The binder in this lesson, a nanobody, covers a patch of its target made mostly of β-strand residues, edged by a few loops. Small greasy side chains sit near the middle of the patch, and charged and polar ones lie around them. The target is a TIGR03067 domain-containing protein from Verrucomicrobiota. Both the structures and the binding effects described here were computed, not measured in a laboratory.

Target sequence: MKRIAGILALFALSTFAMLADDLAQLEGKWSAKKTSPEGKSYTQVIEIKKDKFKFRIVGANDEVALYAEGTVKVETSGPFNVVKFTDIKAGASESDTQSIGDDRASIYMLGEGTWTVASNMDKERRNYKPSLDLYTKSAK

Starting nanobody sequence: QVQLVESGGGLVQPRGSLRLSCAASGFTGIILDMSWYRQAPGKEREMVSTIDTVIGDTNYSDSVKGRFTISRDNAKNTVYLHMNSLKPEDTAVYYCNAENFKGSPWGQGTQVTVSS

Here is the predicted structure of the unmutated complex.
Amino acid sequence: MKRIAGILALFALSTFAMLADDLAQLEGKWSAKKTSPEGKSYTQVIEIKKDKFKFRIVGANDEVALYAEGTVKVETSGPFNVVKFTDIKAGASESDTQSIGDDRASIYMLGEGTWTVASNMDKERRNYKPSLDLYTKSAK
Amino acid sequence: QVQLVESGGGLVQPRGSLRLSCAASGFTGIILDMSWYRQAPGKEREMVSTIDTVIGDTNYSDSVKGRFTISRDNAKNTVYLHMNSLKPEDTAVYYCNAENFKGSPWGQGTQVTVSS
């Protein structure tokens, strides 16, 4: 049975204009401090320039535990703002990456200097449960 | 080629201990986690324990919590399963699994037999 989601006609032009503004607001460097279930502290860092992203998981002593990069874009899906990451390469460092062949999408809310991102809501993954990341924008 | 080689299985008495090892080789890029599964005759393969190799968090099935400990040698791409207070129901083939961004290959397994 198909769901008819388009009973109300929406004017997509206003949506596209807001999405372009959101991507411009996302430019810069964002960090989210995290504590694992076992109490280990780490930081997720994402830098966005135009349609490109660089992502790092940074542990104690500023050691990079995971690096990823690729293409970023934003869109809407019903009432939700969605950020999509495509063309992803990932590995231990910027100089040691491989294409992962998988796209990622998250739902987000963007405020002044804050970016709240909900991830892993769309399918089961072995070690990646649904998460909520509270990013704050770095001064630099 | 990606290879996972399990070792350390054997015959052990109830309440005894064993240490299983799994050495990973041939991986390119980063390993995201390493896990132990087991399969007893006539049963489905079930998760025993997992270690996140990025942050280092661990997880255990309820049937082994408090008796088994998973650990990793950071230098060797090797994971261990320290099994204590072994019971006859722990008898199974134990399989190592590693996940990277490209897939989740399996080892060939190592037999653990707990007898009275």

Residues are counted one by one along each chain shown, not by an antibody numbering scheme.

Three binder loops made the modelled contacts. In CDR1, Thr28 hydrogen-bonded to target Gln98, Ile30 lay against target Leu66 and Gly91, and Asp33 formed a salt bridge with target Arg126 and a hydrogen bond to target Asn127. In CDR2, Val54 and Ile55 covered target Ile57, Ala65, Lys40 and Tyr42, while Asp57 and Thr58 met target Ser36, Glu38 and Lys40. In CDR3, Asn97 and Glu99 both reached target Arg126, and Phe101 nestled among target Leu66, Ala90 and Ile100.

Each variant below is compared with the current lead, which at first is the starting design. Try to guess each result from the mutation before reading on.

## Variant 1: p.Asp33Asn and p.Asp57Glu

With p.Asp33Asn in CDR1 and p.Asp57Glu in CDR2, the predicted affinity of the binder for the target fell steeply. The lead did not change. Asp33 had paired with target Arg126 and Asn127. Asp57 had bonded to target Ser36 and the backbone of Glu38, and formed a salt bridge with Lys40, despite sitting close to the like charge of Glu38. The variant's placement was too uncertain to read new contacts. Neutral Asn cannot form a salt bridge, which may have contributed, but the two mutations were not separated.

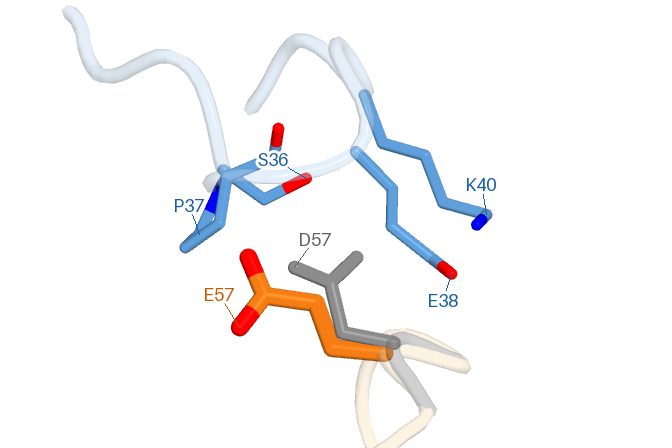
Close-up of p.Asp57Glu, with the variant laid onto the earlier pose: old side chain gray, new one orange, and target Ser36, Pro37, Glu38 and Lys40 blue. Throughout, dashed lines are the polar contacts of just the one model drawn; the text counts only contacts that most of the models share.

## Variant 2: p.Glu99Gly

Where p.Glu99Gly was made in CDR3, this binder's predicted affinity slipped a long way, and the starting design remained the lead. Glu99 had formed a salt bridge with target Arg126. Gly has no side chain to offer that positive charge, a likely reason for the loss. The model gave no dependable placement for the variant, so its remaining contacts are unknown.

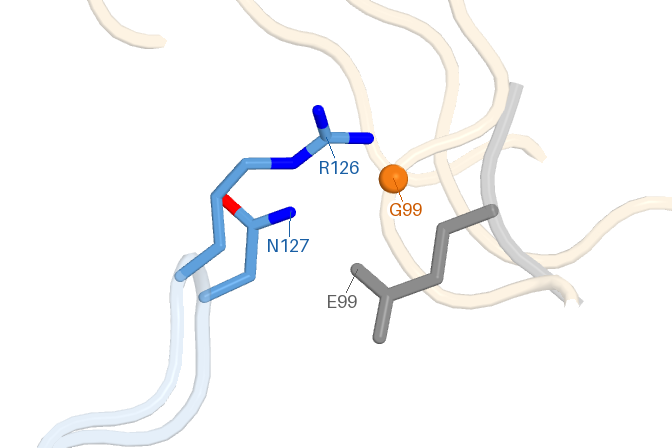
Close-up of p.Glu99Gly, with the variant laid onto the earlier pose, beside target Arg126 and Asn127.

## Variant 3: p.Ile55Arg

Predicted binding after p.Ile55Arg, in CDR2, was about on par with that of the current lead, so the mutation was not carried forward. Ile55 had rested on target Lys40 and Tyr42. Arg55 kept Tyr42, added Ile57 and hydrogen-bonded to target Gln44. Elsewhere, binder Arg72 gained a salt bridge with target Glu38, Ser35 a hydrogen bond to Arg126, and Asn59 a contact with Lys129. Against that, Glu99 lost its salt bridge with Arg126 and Val54 its contact with Ala65. These gains and losses may have roughly cancelled.

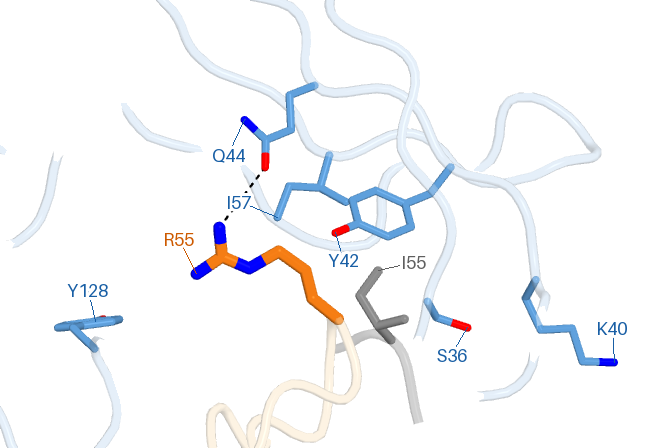
Close-up of p.Ile55Arg with target Ser36, Lys40, Tyr42, Gln44, Ile57 and Tyr128.

## Variant 4: p.Gly56Ile

Of the two, the current lead and the p.Gly56Ile variant, the better binder of the target was predicted to be the lead, by a wide margin. Gly56, in CDR2, had only grazed target Glu38 and Lys40. Ile brings a bulky, greasy side chain to a spot beside two charged residues, and that mismatch may explain the drop. No reliable pose emerged to test the idea. The lead stayed as it was.

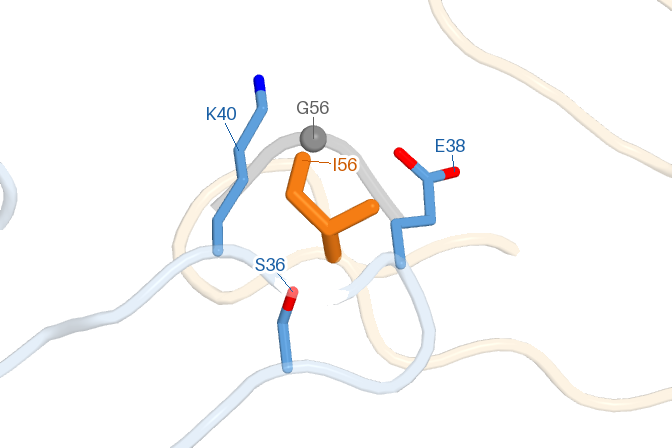
Close-up of p.Gly56Ile, showing target Ser36, Glu38 and Lys40.

## Variant 5: p.Asn100Thr

When p.Asn100Thr was introduced into CDR3, binding to the target was predicted to improve. The variant became the current lead, and Thr100 was carried forward. Neither Asn100 nor Thr100 held a steady contact with the target, so the contacts do not explain the gain. An effect within the binder's own loop is possible, but nothing here shows one.

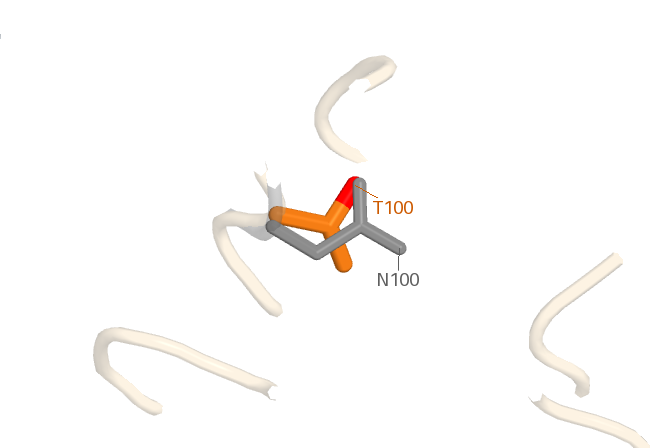
Close-up of p.Asn100Thr, where no target residue is close enough to be drawn.

## Variant 6: p.Gly29Leu and p.Lys102Arg

With p.Gly29Leu in CDR1 and p.Lys102Arg in CDR3, the binder's affinity for the target was predicted to fall, so the Thr100 design stayed in the lead. Gly29 had brushed target Asp96 and Gln98, and Leu29 settled more firmly against Gln98. Lys102 had lightly touched target Gln98 and Ser99, and Arg102 kept only a light touch on Ser99. Placing greasy Leu against polar Gln98 may have been a poor trade, though the pair cannot be split.

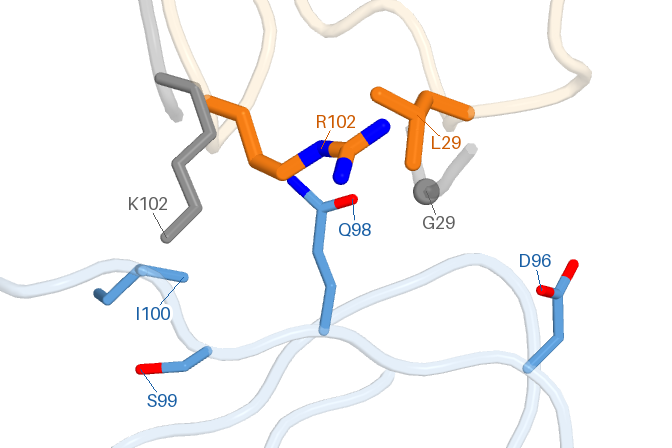
Close-up of p.Gly29Leu and p.Lys102Arg with target Asp96, Gln98, Ser99 and Ile100.

## Variant 7: p.Thr58Ile

Where p.Thr58Ile was made in CDR2, this binder's predicted affinity was roughly preserved, and the lead was kept unchanged. Thr58 had met target Glu38 twice, through its backbone and through its side chain. Ile58 kept the backbone hydrogen bond but, having no polar group in its side chain, lost the other. Ile30 also gained contact with target Ala92, and Glu99 with target Asn127, which may have offset the loss.

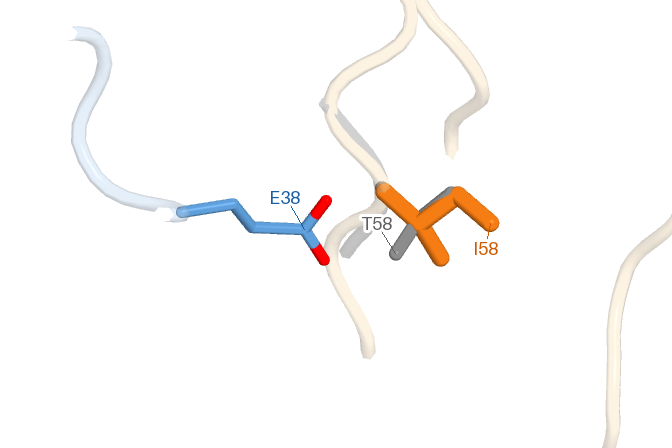
Close-up of p.Thr58Ile beside target Glu38.

## Variant 8: p.Ile55Asn and p.Gly56Asn

Predicted binding after p.Ile55Asn and p.Gly56Asn, neighbors in CDR2, was far worse than that of the current lead, which therefore stood. Ile55 had covered target Lys40 and Tyr42, while the backbone of Gly56 had hydrogen-bonded to Lys40. Asn is smaller and more polar than Ile, so it probably covered Tyr42 less well. The pose was not trustworthy, however, and the two mutations arrived together.

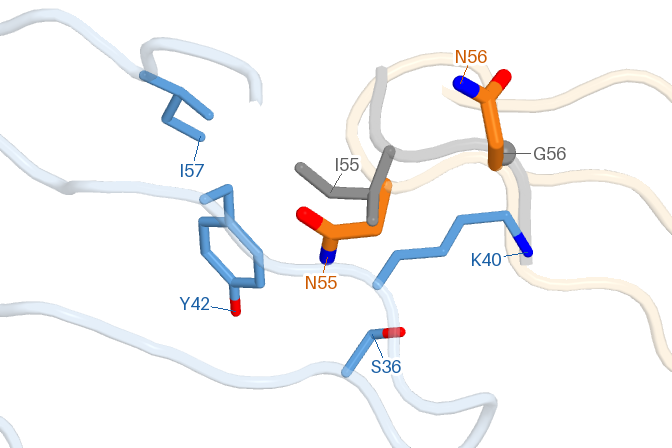
Close-up of p.Ile55Asn and p.Gly56Asn, with the variant laid onto the earlier pose, near target Ser36, Lys40, Tyr42 and Ile57.

## Variant 9: p.Glu99Leu

Of the two, the current lead and the p.Glu99Leu variant, the better binder was predicted to be the lead. Glu99 had both lain against target Arg126 and formed a salt bridge with it. Leu99 still lay against Arg126, but an uncharged side chain cannot form the salt bridge. Losing that charge pairing is the likeliest reason for the weaker prediction. Glu99 was retained.

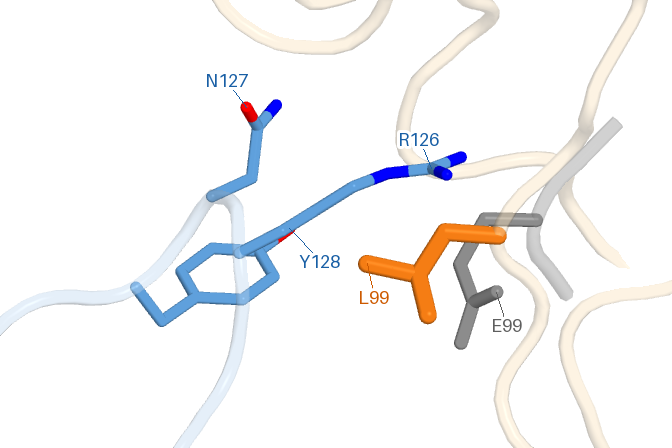
Close-up of p.Glu99Leu with target Arg126, Asn127 and Tyr128.

## Variant 10: p.Val54Ala

When p.Val54Ala was introduced into CDR2, binding was predicted to weaken greatly, and Val54 stayed in the lead. Val54 had filled space against target Ile57 and Ala65, whereas Ala54 only skimmed Ala65. Other contacts went too: Ile30 with target Leu66, Asp33 with Asn127, and Asp57 with the backbone of Glu38. The smaller side chain probably left the greasy surface poorly covered.

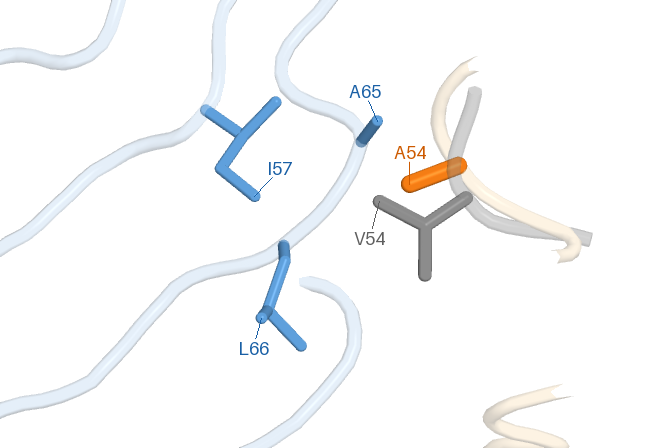
Close-up of p.Val54Ala with target Ile57, Ala65 and Leu66.

## Variant 11: p.Leu32Tyr

With p.Leu32Tyr in CDR1, the predicted affinity of the binder for the target dropped sharply, so Leu32 was kept. Leu32 had rested on target Tyr128, and Tyr32 did the same. The visible loss was elsewhere: Phe101 no longer touched target Leu66. The larger Tyr may have disturbed that neighboring contact, but this one change hardly accounts for so large a drop.

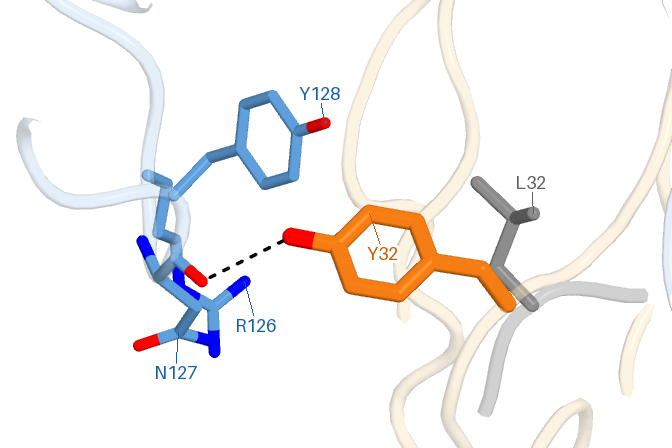
Close-up of p.Leu32Tyr with target Arg126, Asn127 and Tyr128.

## Variant 12: p.Asp33Glu and p.Thr53Leu

Where p.Asp33Glu in CDR1 and p.Thr53Leu in CDR2 were made, this binder's predicted affinity climbed. The variant became the current lead, carrying Glu33 and Leu53 alongside Thr100. Glu33 kept the salt bridge with target Arg126, as its negative charge allows, but lost Asp33's hydrogen bond to Asn127. Glu99 gained contact with Asn127. Residue 53 had no steady target contact before or after. The contacts only partly explain the gain, and neither mutation can claim it alone.

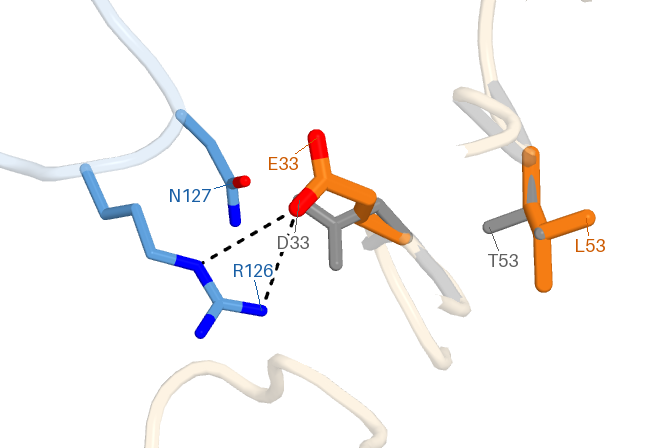
Close-up of p.Asp33Glu and p.Thr53Leu with target Arg126 and Asn127.

## Variant 13: p.Phe101Asn and p.Ser104Gly

Predicted binding after p.Phe101Asn and p.Ser104Gly, both in CDR3, was much worse than that of the current lead, which held its place. Phe101 had covered target Leu66, Ala90 and Ile100. Asn101 touched only Ile100, adding a hydrogen bond to its backbone. Ser104 had grazed target Arg126, and Gly104 made no steady contact. Lys102 also lost its hydrogen bond to the backbone of Ser99. Small, polar Asn probably replaced Phe's greasy coverage poorly, though the mutations were not separated.

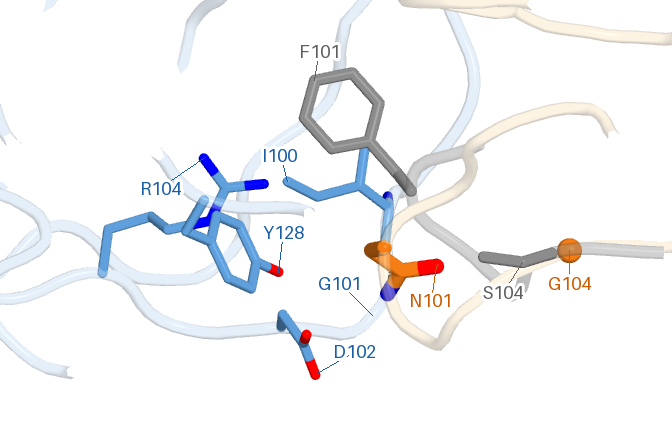
Close-up of p.Phe101Asn and p.Ser104Gly, with the old binder laid onto the new pose, near target Ile100, Gly101, Asp102, Arg104 and Tyr128.

## Variant 14: p.Gly56Asp

Of the two, the current lead and the p.Gly56Asp variant, the better binder of the target was predicted to be the lead, so Gly56 remained. Asp56 made a backbone hydrogen bond to target Lys40, where Gly56 had barely made contact. Asp57 gained contact with Ser36 and moved away from the like charge of Glu38. Yet Thr28 lost its hydrogen bond to Gln98, and Ile55 its contact with Lys40. Those losses may have outweighed the local gains.

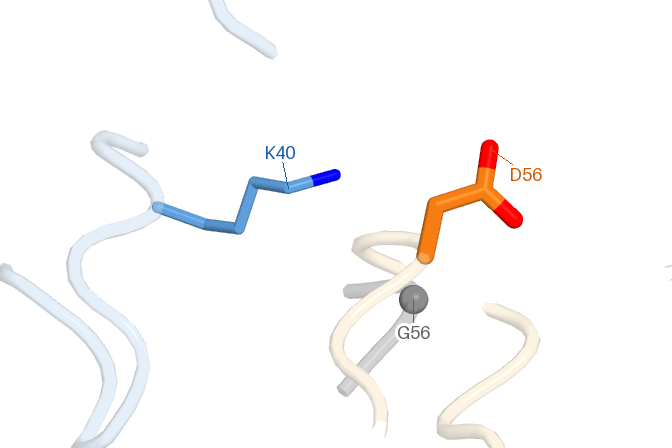
Close-up of p.Gly56Asp beside target Lys40.

## Variant 15: p.Leu32Tyr and p.Phe101Gly

When p.Leu32Tyr in CDR1 and p.Phe101Gly in CDR3 were introduced together, binding was predicted to weaken severely, and neither was kept. Gly101 only brushed target Ile100 and Gly101, in place of Phe101's cover over Leu66, Ala90 and Ile100. Tyr32 made light contact with Leu66 and Ile100. Binder Tyr37 gained a hydrogen bond to target Arg126, but Lys102 lost its bond to the backbone of Ser99. Losing the aromatic ring probably hurt, yet p.Leu32Tyr had already done badly alone, so the blame cannot be divided.

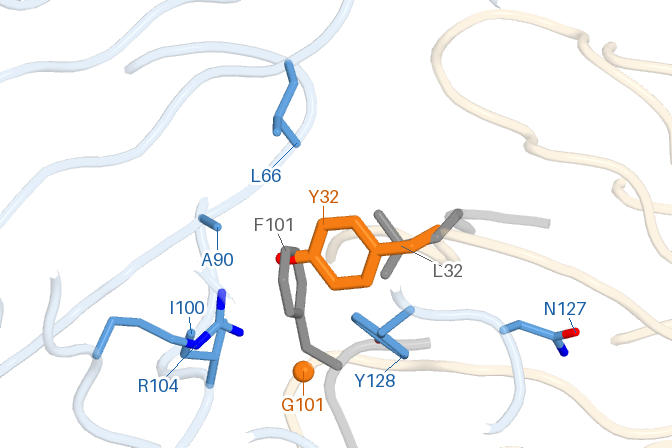
Close-up of p.Leu32Tyr and p.Phe101Gly with target Leu66, Ala90, Ile100, Arg104, Asn127 and Tyr128.

## Variant 16: p.Asn97Glu and p.Phe101Trp

With p.Asn97Glu and p.Phe101Trp, both in CDR3, the binder's affinity for the target was predicted to fall, and the lead was unchanged. Asn97 had hydrogen-bonded to target Arg126, and Glu97 turned that into a salt bridge. Trp101 kept Ile100 but lost Leu66 and Ala90. The bigger aromatic side chain may have fitted this greasy spot less well, though the paired mutations leave that unproven.

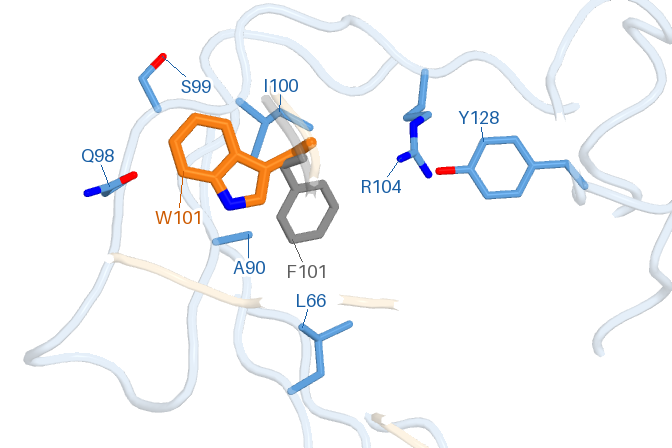
Close-up of p.Phe101Trp with target Leu66, Ala90, Gln98, Ser99, Ile100, Arg104 and Tyr128.

## The best design and what this target wants

The overall best was the variant with p.Asn100Thr, p.Asp33Glu and p.Thr53Leu. Its predicted binding was far better than the starting design's, and its modelled interface was moderately confident.

Final nanobody sequence: QVQLVESGGGLVQPRGSLRLSCAASGFTGIILEMSWYRQAPGKEREMVSTIDLVIGDTNYSDSVKGRFTISRDNAKNTVYLHMNSLKPEDTAVYYCNAETFKGSPWGQGTQVTVSS

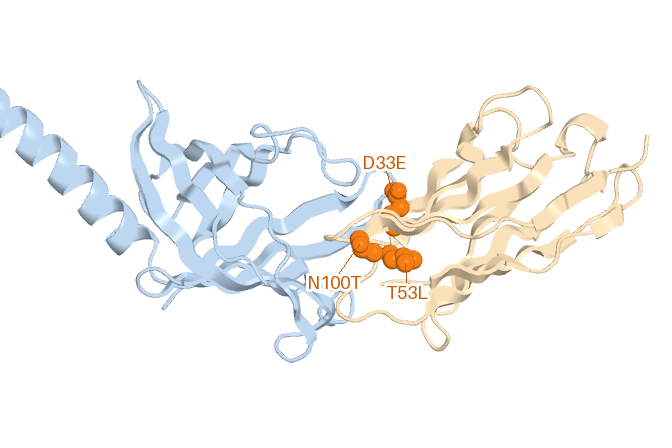
The whole final complex, target pale blue and binder pale orange, with the side chains that differ from the start as orange spheres.

The predictions favor a negative charge facing target Arg126. At position 99, Glu did better than Gly or Leu, each tested alone, although p.Ile55Arg lost that salt bridge without a clear penalty. At position 33, an acid is a sensible choice, but its variants always came with partners. More charge was not plainly better: the variant with Glu97 was predicted to be weaker.

The greasy middle favors side chains that fill it. Val54 is the clearest case, since trimming it to Ala was costly. Phe101 covers Leu66, Ala90 and Ile100, and every variant replacing it did worse, though never as a lone mutation. Leu32 is best left alone, because Tyr did badly there by itself.

In CDR2, Gly56 is worth keeping: Ile and Asp each hurt alone, and Asn was in a losing pair. Position 55 tolerated Arg, which still covered Tyr42, while Asn appeared only in that losing pair. Position 58 accepted Thr or Ile, perhaps because the backbone bond to Glu38 survived.

Finally, Thr100 was favored without touching the target, a reminder that contacts do not tell the whole story.